Scientist: Our target is the DNA repair protein RecO from Balneolaceae, and the binder is a nanobody.

The target sequence: MITKTEAIVLRSVDFQESSLIVTLFTRKHGKVAVIAKGARRPKSKLAAFFVPGQILEAVIFMKETREVQTLSDVSYLLKLDNLRTDLEKMALSVTALELTSQIIHSHEPNEDLFQLLVKMLSWINDREHVSRIMFPYLQIRLADAAGVGLQPDTTISNDSGTESGSGYMNIESGTISEIAEGSESIRLTPLQFAFVRESLHSMNSGIFTLKLSQSELSELIEYLDRYFRYHFEGTRPRKSDAIFEQILKN

The starting nanobody: QVQLQESGGGLVQAGGSLRLSCTTSGFTFIIYTMSWFRQAPGEEREFVGAIELLGSETDYADSVKGRFTISRDNAKNTFYLQMNSLKTEDTAVYYCARLPDGDIFDDFDVWGQGTQVTVSS

Modelled complex:
Amino acid sequence: MITKTEAIVLRSVDFQESSLIVTLFTRKHGKVAVIAKGARRPKSKLAAFFVPGQILEAVIFMKETREVQTLSDVSYLLKLDNLRTDLEKMALSVTALELTSQIIHSHEPNEDLFQLLVKMLSWINDREHVSRIMFPYLQIRLADAAGVGLQPDTTISNDSGTESGSGYMNIESGTISEIAEGSESIRLTPLQFAFVRESLHSMNSGIFTLKLSQSELSELIEYLDRYFRYHFEGTRPRKSDAIFEQILKN
Amino acid sequence: QVQLQESGGGLVQAGGSLRLSCTTSGFTFIIYTMSWFRQAPGEEREFVGAIELLGSETDYADSVKGRFTISRDNAKNTFYLQMNSLKTEDTAVYYCARLPDGDIFDDFDVWGQGTQVTVSS
Repeated sequence: MITKTEAIVLRSVDFQESSLIVTLFTRKHGKVAVIAKGARRPKSKLAAFFVPGQILEAVIFMKETREVQTLSDVSYLLKLDNLRTDLEKMALSVTALELTSQIIHSHEPNEDLFQLLVKMLSWINDREHVSRIMFPYLQIRLADAAGVGLQPDTTISNDSGTESGSGYMNIESGTISEIAEGSESIRLTPLQFAFVRESLHSMNSGIFTLKLSQSELSELIEYLDRYFRYHFEGTRPRKSDAIFEQILKN
Repeated sequence: QVQLQESGGGLVQAGGSLRLSCTTSGFTFIIYTMSWFRQAPGEEREFVGAIELLGSETDYADSVKGRFTISRDNAKNTFYLQMNSLKTEDTAVYYCARLPDGDIFDDFDVWGQGTQVTVSS
């Protein structure tokens, strides 16, 4: 079957002397691996399309009996040249792509996740620089789009003079609340708890003005990584994790 | 500077057709859902239709389905409202808009100034 679909480049690797194997998140068909024959030939104009994070229109020859499909034609829908212009932008964009690759399945389209990833990548691309606090926001929103989003538990807060509600991320139940639930509960600082709650429904960047400490951010990222590992079988350490740890320690 | 500018409004007889244009600048409009709204005198602003990001998927209010068509020309940074079989009830100021996405950082509503459409009987 010949199919035409919007696609995001998740990864590309060299194959043989002159080809690439490209992992695409396709709008119509979910995760698809394609061979781009001759993409690395000296006169070819194809290799530039397959930089991770590019947003393409792809024409694919699909056969259900193959795991790697054949790319017939490609063009840009949106060319994102600025995803890797500094370490923080590179870490965010690579993380978004890697988490997405771990979440999605072959032949299972996910429209909400596709749209979210397009918006995230374009937003990262268009900023002069990005902030560390954006990383846990990205994790929270990707989990939500993947169908395992944290849910606010509207537990009534005690009015007994508590100045702030520290709270819990309840990993097993997938909830954020003032009550620990189950065996996998992580206590959050008041700022961590406020950030996660606001990330679930915020429509603006005011949440990035929360003054989480560097250690609070590092902890929150690790807690959200633990959340992903719990809910997604087969996740592996990301290359971007080591880069982010160096960035966050500074 | 993010800007939306409508054009193509005017006076038309019932049963006639009119094509509105919305020219965009200062942002990458293909990654946003772009919408048309209208407001009759003394009424609240109402949704007319939208075109989804990247593709050609469209959605319309029931009152205009089958008569109005939204399209876009990415090379011209412009999207359109083709209005056919116009009724006097379609008389309004028409606005194009870029709606906020609940998960887009630092995004706000952007509205054009509006263009008047008057449908006479």

Where does the nanobody sit?

Colleague: On a largely helical surface bordered by strands and loops. The complexes are computer predictions, and every effect on binding is estimated from them rather than measured. Numbering runs sequentially along each chain, not by an antibody scheme.

Scientist: What does changing the nanobody's threonine 33 to proline do, in CDR1?

Colleague: It gives a predicted loss. Thr33 has no consistent target contact, and the proline design cannot be placed reliably. Proline may distort the backbone supporting the loop.

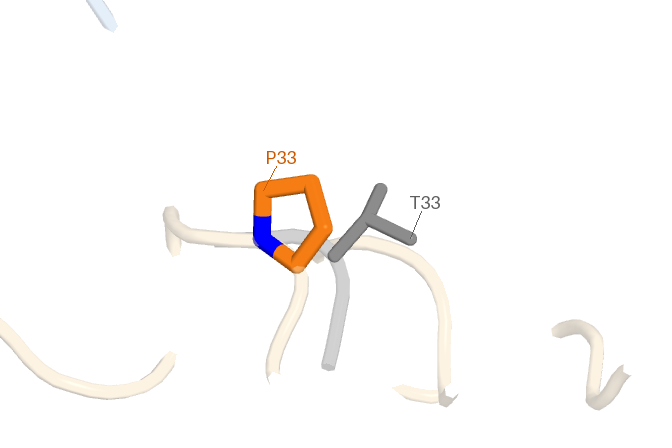
Threonine 33 to proline, with the old side chain gray and the new one orange; target residues, otherwise blue, are too distant to appear. Here and below, any dashes link polar atoms that lie close in one sampled model; the description keeps to bonds found in a majority of the models.

Scientist: And glycine 102 to proline, in CDR3?

Colleague: A predicted gain, making this the current lead. Gly102 only grazes RecO's Ser202 and Met203, whereas Pro102 forms a backbone-to-backbone hydrogen bond with Met203. Among other shifts, the binder's Asp103 gains a salt bridge to RecO's Arg141. Proline may stiffen the loop in a useful shape.

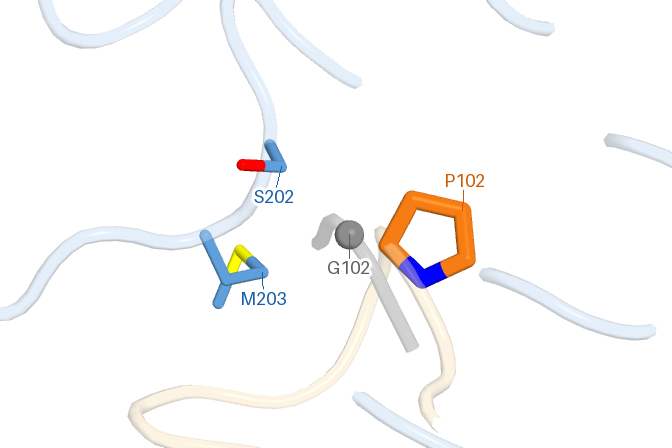
Glycine 102 to proline, beside RecO's Ser202 and Met203.

Scientist: How about glutamate 52 to arginine, in CDR2?

Colleague: That brings a predicted loss. Glu52 has no stable partner, and Arg52 merely brushes RecO's Gln115, so the reversed charge apparently finds nothing to pair with here.

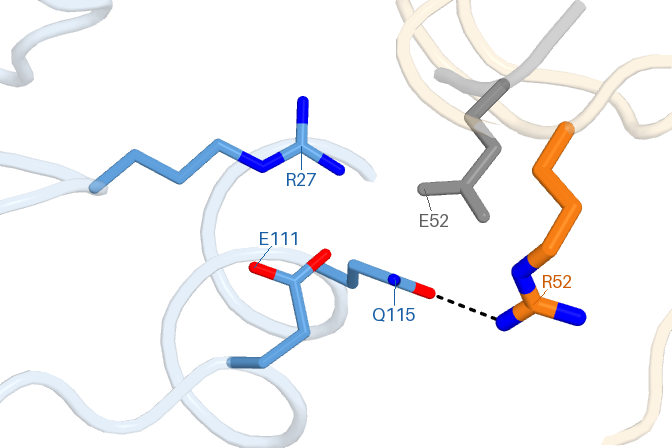
Glutamate 52 to arginine, with RecO's Arg27, Glu111 and Gln115.

Scientist: Leucine 54 to aspartate, in the same loop?

Colleague: The predicted loss is large. Leu54 rests against RecO's Glu6 and Phe114, while the aspartate design has no dependable placement. A carboxylate probably suits neither the acidic neighbor nor the aromatic ring.

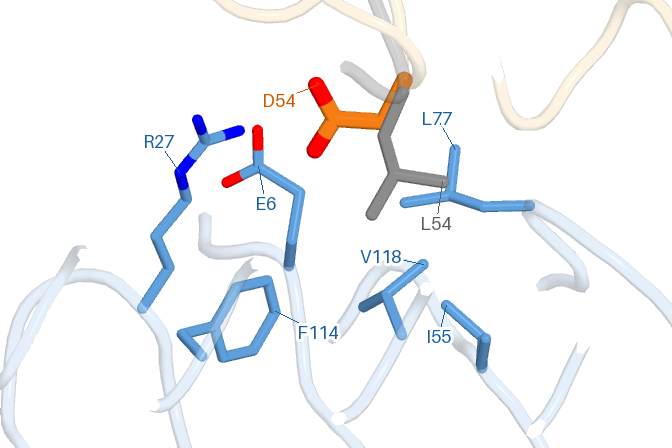
Leucine 54 to aspartate, overlaid on the earlier design's pose, near RecO's Glu6, Phe114 and Val118.

Scientist: What about leucine 54 to threonine?

Colleague: Also a large predicted loss, again with an uncertain pose. Threonine is neutral, so charge alone cannot explain both results. The patch seems to need leucine's hydrophobic reach.

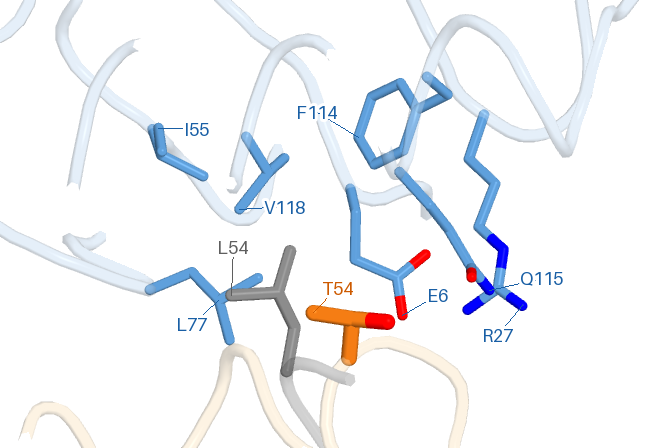
Leucine 54 to threonine, near RecO's Glu6, Phe114 and Val118.

Scientist: Back in CDR1, threonine 28 to alanine?

Colleague: Predicted binding is essentially unchanged, and the current lead stays. Alanine gives up threonine's packing against RecO's Leu78, suggesting that this contact contributes little.

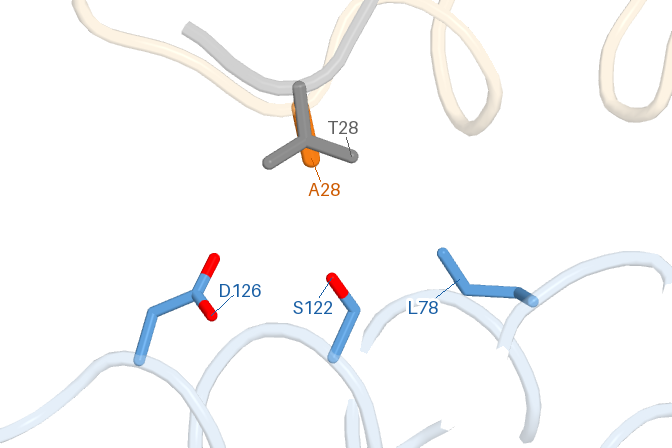
Threonine 28 to alanine, with RecO's Leu78, Ser122 and Asp126.

Scientist: What happens with aspartate 101 to lysine, in CDR3?

Colleague: A large predicted loss follows. Asp101 lies against RecO's Lys119 and forms a salt bridge with it; with lysine, no convincing arrangement emerges. The change likely turns attraction into repulsion.

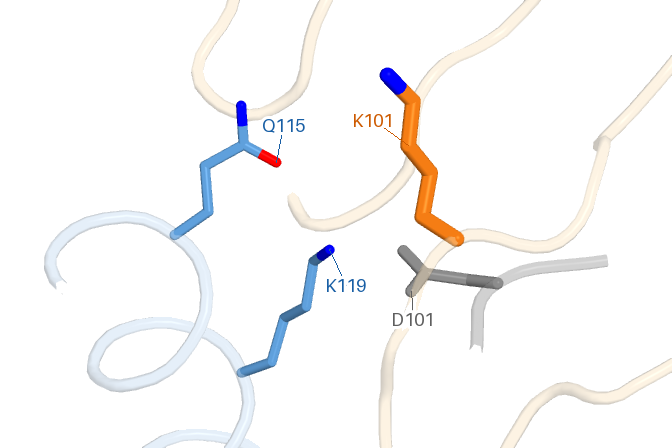
Aspartate 101 to lysine, overlaid on the earlier design's pose, beside RecO's Gln115 and Lys119.

Scientist: And isoleucine 104 to leucine, further along?

Colleague: This is a predicted gain, and it joins Pro102 in the current lead. Both side chains lean on RecO's Lys119, so the contacts don't explain the difference. Leucine's branching may simply fit better.

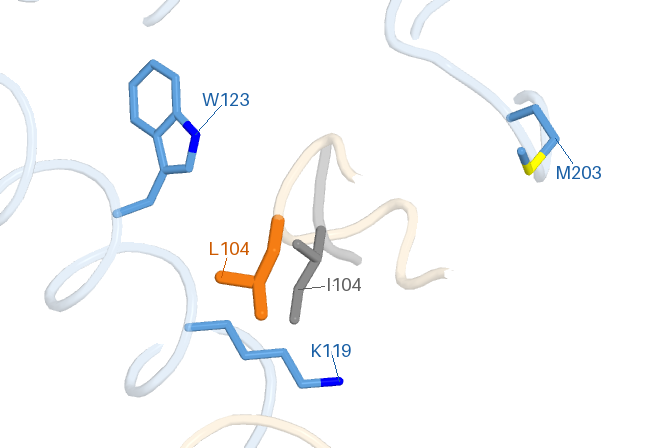
Isoleucine 104 to leucine, among RecO's Lys119, Trp123 and Met203.

Scientist: What does returning proline 102 to glycine do?

Colleague: It causes a large predicted loss, so proline stays. In the current lead, Pro102 sits against RecO's Ser202. Glycine instead makes a backbone hydrogen bond to RecO's Arg141, and despite some new packing elsewhere, the binder's Asp103 loses its contacts with RecO's Arg141 and Leu116. That fits the idea that proline organizes CDR3.

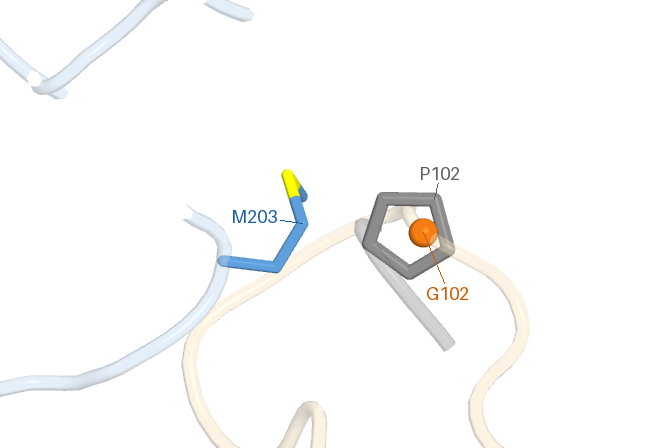
Proline 102 to glycine, with the old binder overlaid on the new pose, near RecO's Met203.

Scientist: Aspartate 107 to leucine, also in CDR3?

Colleague: The design shows a large predicted loss. Both residues touch RecO's Met203, but only aspartate hydrogen-bonds to its Ser205. Hydrophobic contact apparently cannot replace that polar link.

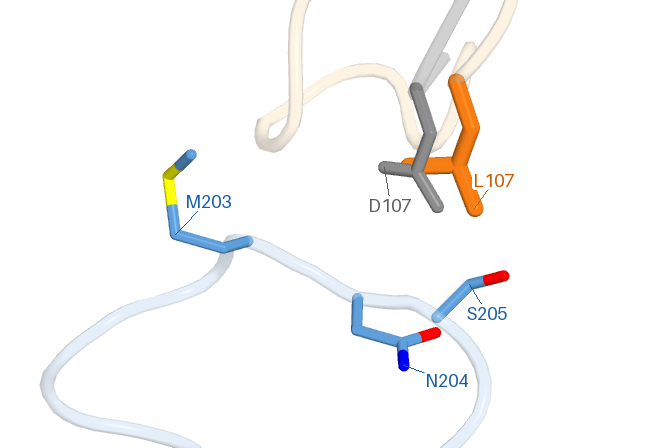
Aspartate 107 to leucine, beside RecO's Met203, Asn204 and Ser205.

Scientist: How does phenylalanine 105 to tyrosine fare in that loop?

Colleague: It comes out as a large predicted loss. Phe105 nestles among RecO's Trp123, Met134, Tyr137, Asn204, Ile207 and Phe208. Tyrosine keeps only Asn204 and Phe208 of these, shifting toward Met203 and Ser205. Its hydroxyl is probably unwelcome in this mostly hydrophobic pocket.

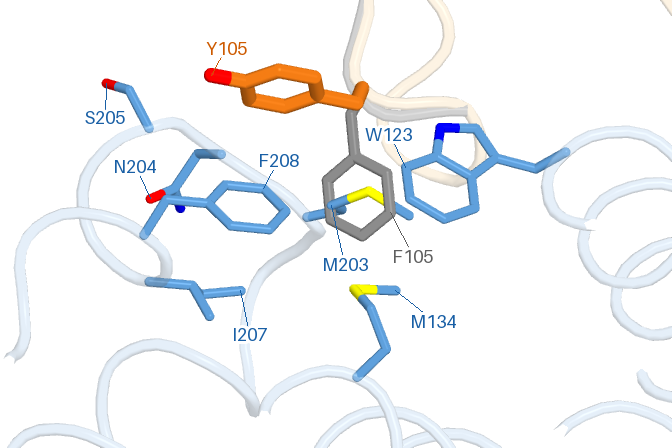
Phenylalanine 105 to tyrosine, with RecO's Trp123, Met134, Met203 and Phe208.

Scientist: In CDR2, leucine 53 to isoleucine?

Colleague: The prediction stays about level, so leucine is kept. Either residue makes a backbone hydrogen bond to RecO's Arg27 and lies against its Gln115, Val118 and Lys119. The binder's Asp103 loses a salt bridge to that lysine without evident cost.

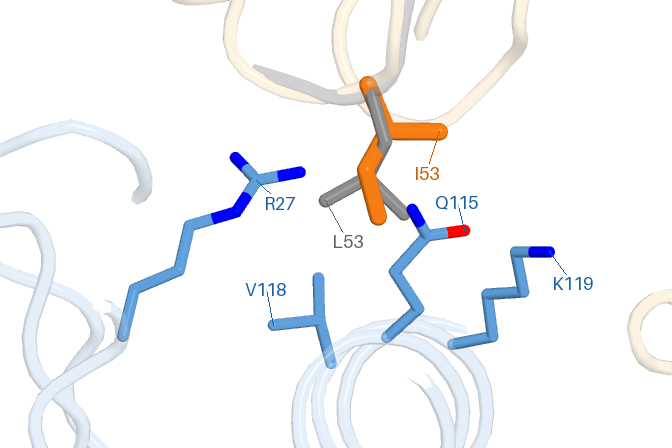
Leucine 53 to isoleucine, with RecO's Arg27, Gln115, Val118 and Lys119.

Scientist: Isoleucine 30 to methionine, in CDR1?

Colleague: Neither a predicted gain nor a loss, and the change isn't kept. Ile30 touches RecO's Leu78, and methionine reaches its Leu77 too, but the extra contact seems to add little.

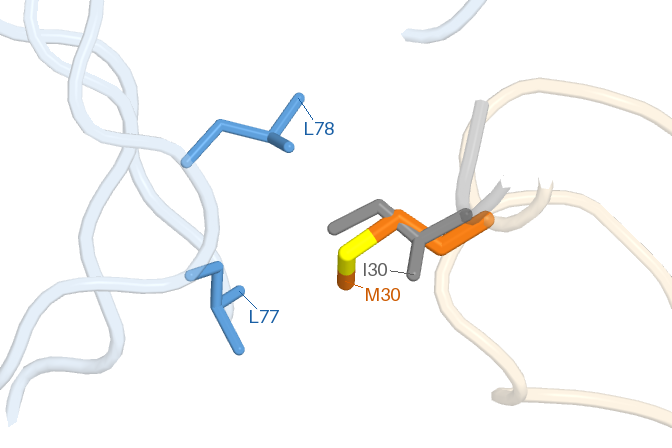
Isoleucine 30 to methionine, beside RecO's Leu77 and Leu78.

Scientist: What about phenylalanine 105 to histidine?

Colleague: A large loss is predicted. Histidine still meets RecO's Trp123, Tyr137 and Phe208, but lets go of Met134, Asn204 and Ile207. The binder's Ile30 and Asp103 also lose contacts. A smaller, more polar ring probably fills the pocket poorly.

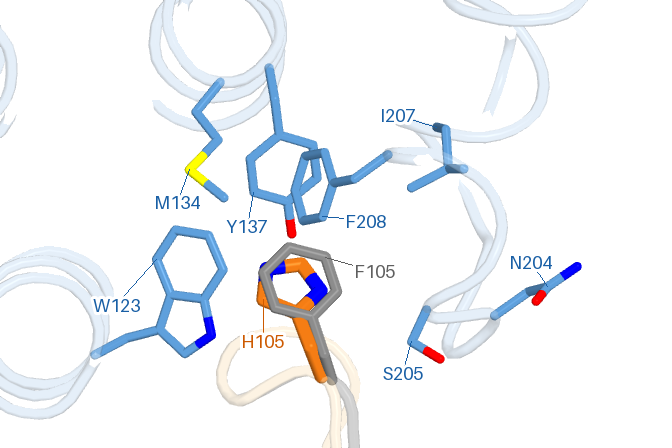
Phenylalanine 105 to histidine, among RecO's Trp123, Met134, Tyr137, Ile207 and Phe208.

Scientist: And threonine 28 to lysine?

Colleague: That yields a predicted gain and becomes the current lead. By now Thr28 touches RecO's Leu78 and hydrogen-bonds to its Asp126. Lysine forms a salt bridge with that aspartate and a hydrogen bond to RecO's Ser122, while CDR2 picks up hydrogen bonds too. Since alanine makes little difference, the benefit plausibly comes from lysine's reach and charge.

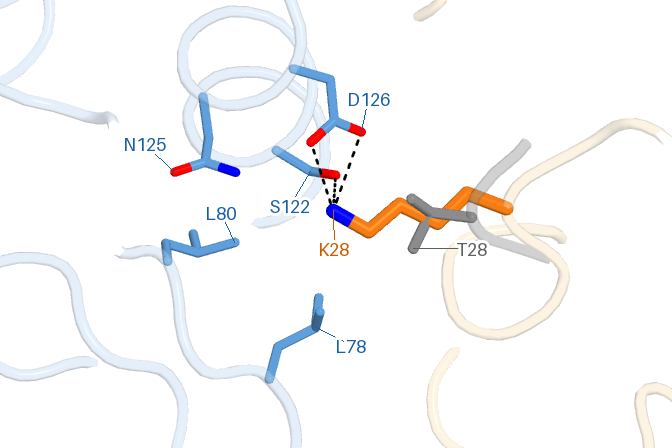
Threonine 28 to lysine, near RecO's Leu78, Ser122 and Asp126.

Scientist: What does glutamate 52 to arginine do in this design?

Colleague: Here it gives a predicted gain and is carried forward. Glu52's hydrogen bond to RecO's Gln115 gives way to packing and a salt bridge with its Glu111, and the binder's Glu57 settles against RecO's Arg27. Leu104 and Lys28, absent from the earlier arginine design, may shift the pose enough to allow this pairing, though their roles can't be separated.

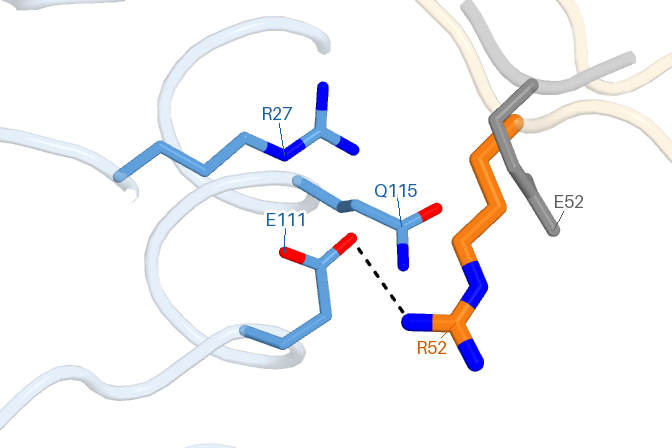
Glutamate 52 to arginine, beside RecO's Arg27, Glu111 and Gln115.

Scientist: Leucine 53 to phenylalanine?

Colleague: The result is a predicted loss. The ring keeps leucine's packing partners and adds RecO's Arg27 and Phe114, but the backbone hydrogen bond to Arg27 disappears. The binder's Lys28 and Ile31 also part from RecO's Ser122. The bulk may nudge the nanobody out of position.

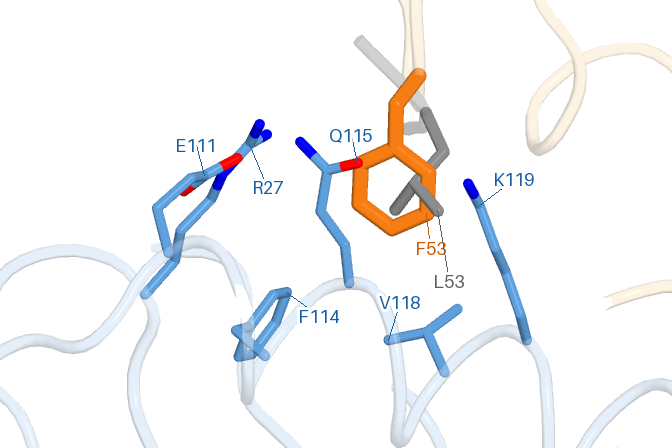
Leucine 53 to phenylalanine, with RecO's Arg27, Phe114, Gln115, Val118 and Lys119.

Scientist: Which design ranks highest overall?

Colleague: The one combining threonine 28 to lysine, glutamate 52 to arginine, glycine 102 to proline and isoleucine 104 to leucine. It shows a large predicted gain over the start, with a confidently modelled interface.

Its sequence: QVQLQESGGGLVQAGGSLRLSCTTSGFKFIIYTMSWFRQAPGEEREFVGAIRLLGSETDYADSVKGRFTISRDNAKNTFYLQMNSLKTEDTAVYYCARLPDPDLFDDFDVWGQGTQVTVSS

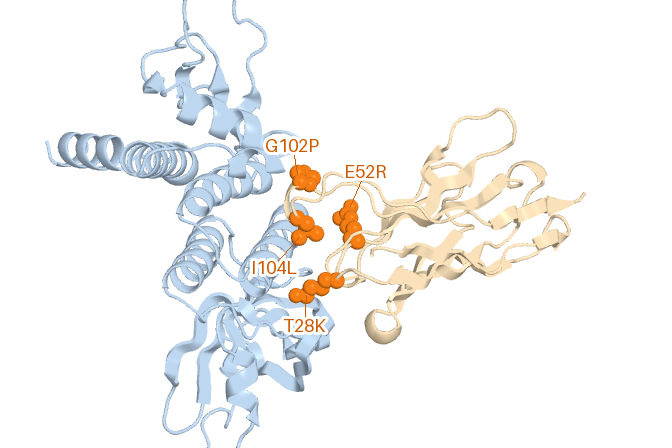
The whole final complex, with RecO pale blue, the nanobody pale orange and side chains that differ from the start as orange spheres.

Scientist: So what does this target want from a binder?

Colleague: In CDR3, the predictions favor Phe105 in the hydrophobic pocket, with proline at 102 and leucine at 104. Around them, the binder's Asp101, Asp103 and Asp107 pair with RecO's Lys119, Arg141 and Ser205 respectively, although no change tests Asp103 directly.

In CDR2, they favor hydrophobic leucine at 54 and a medium-sized aliphatic residue at 53. Long, positive side chains at binder positions 28 and 52 suit RecO's Asp126 and Glu111, though Arg52 helps only with the other changes in place.

They argue against proline at 33, a bulky ring at 53, short polar residues at 54, positive charge at 101, glycine at 102, polar rings at 105 and trading the hydrogen bond at 107 for hydrophobic bulk.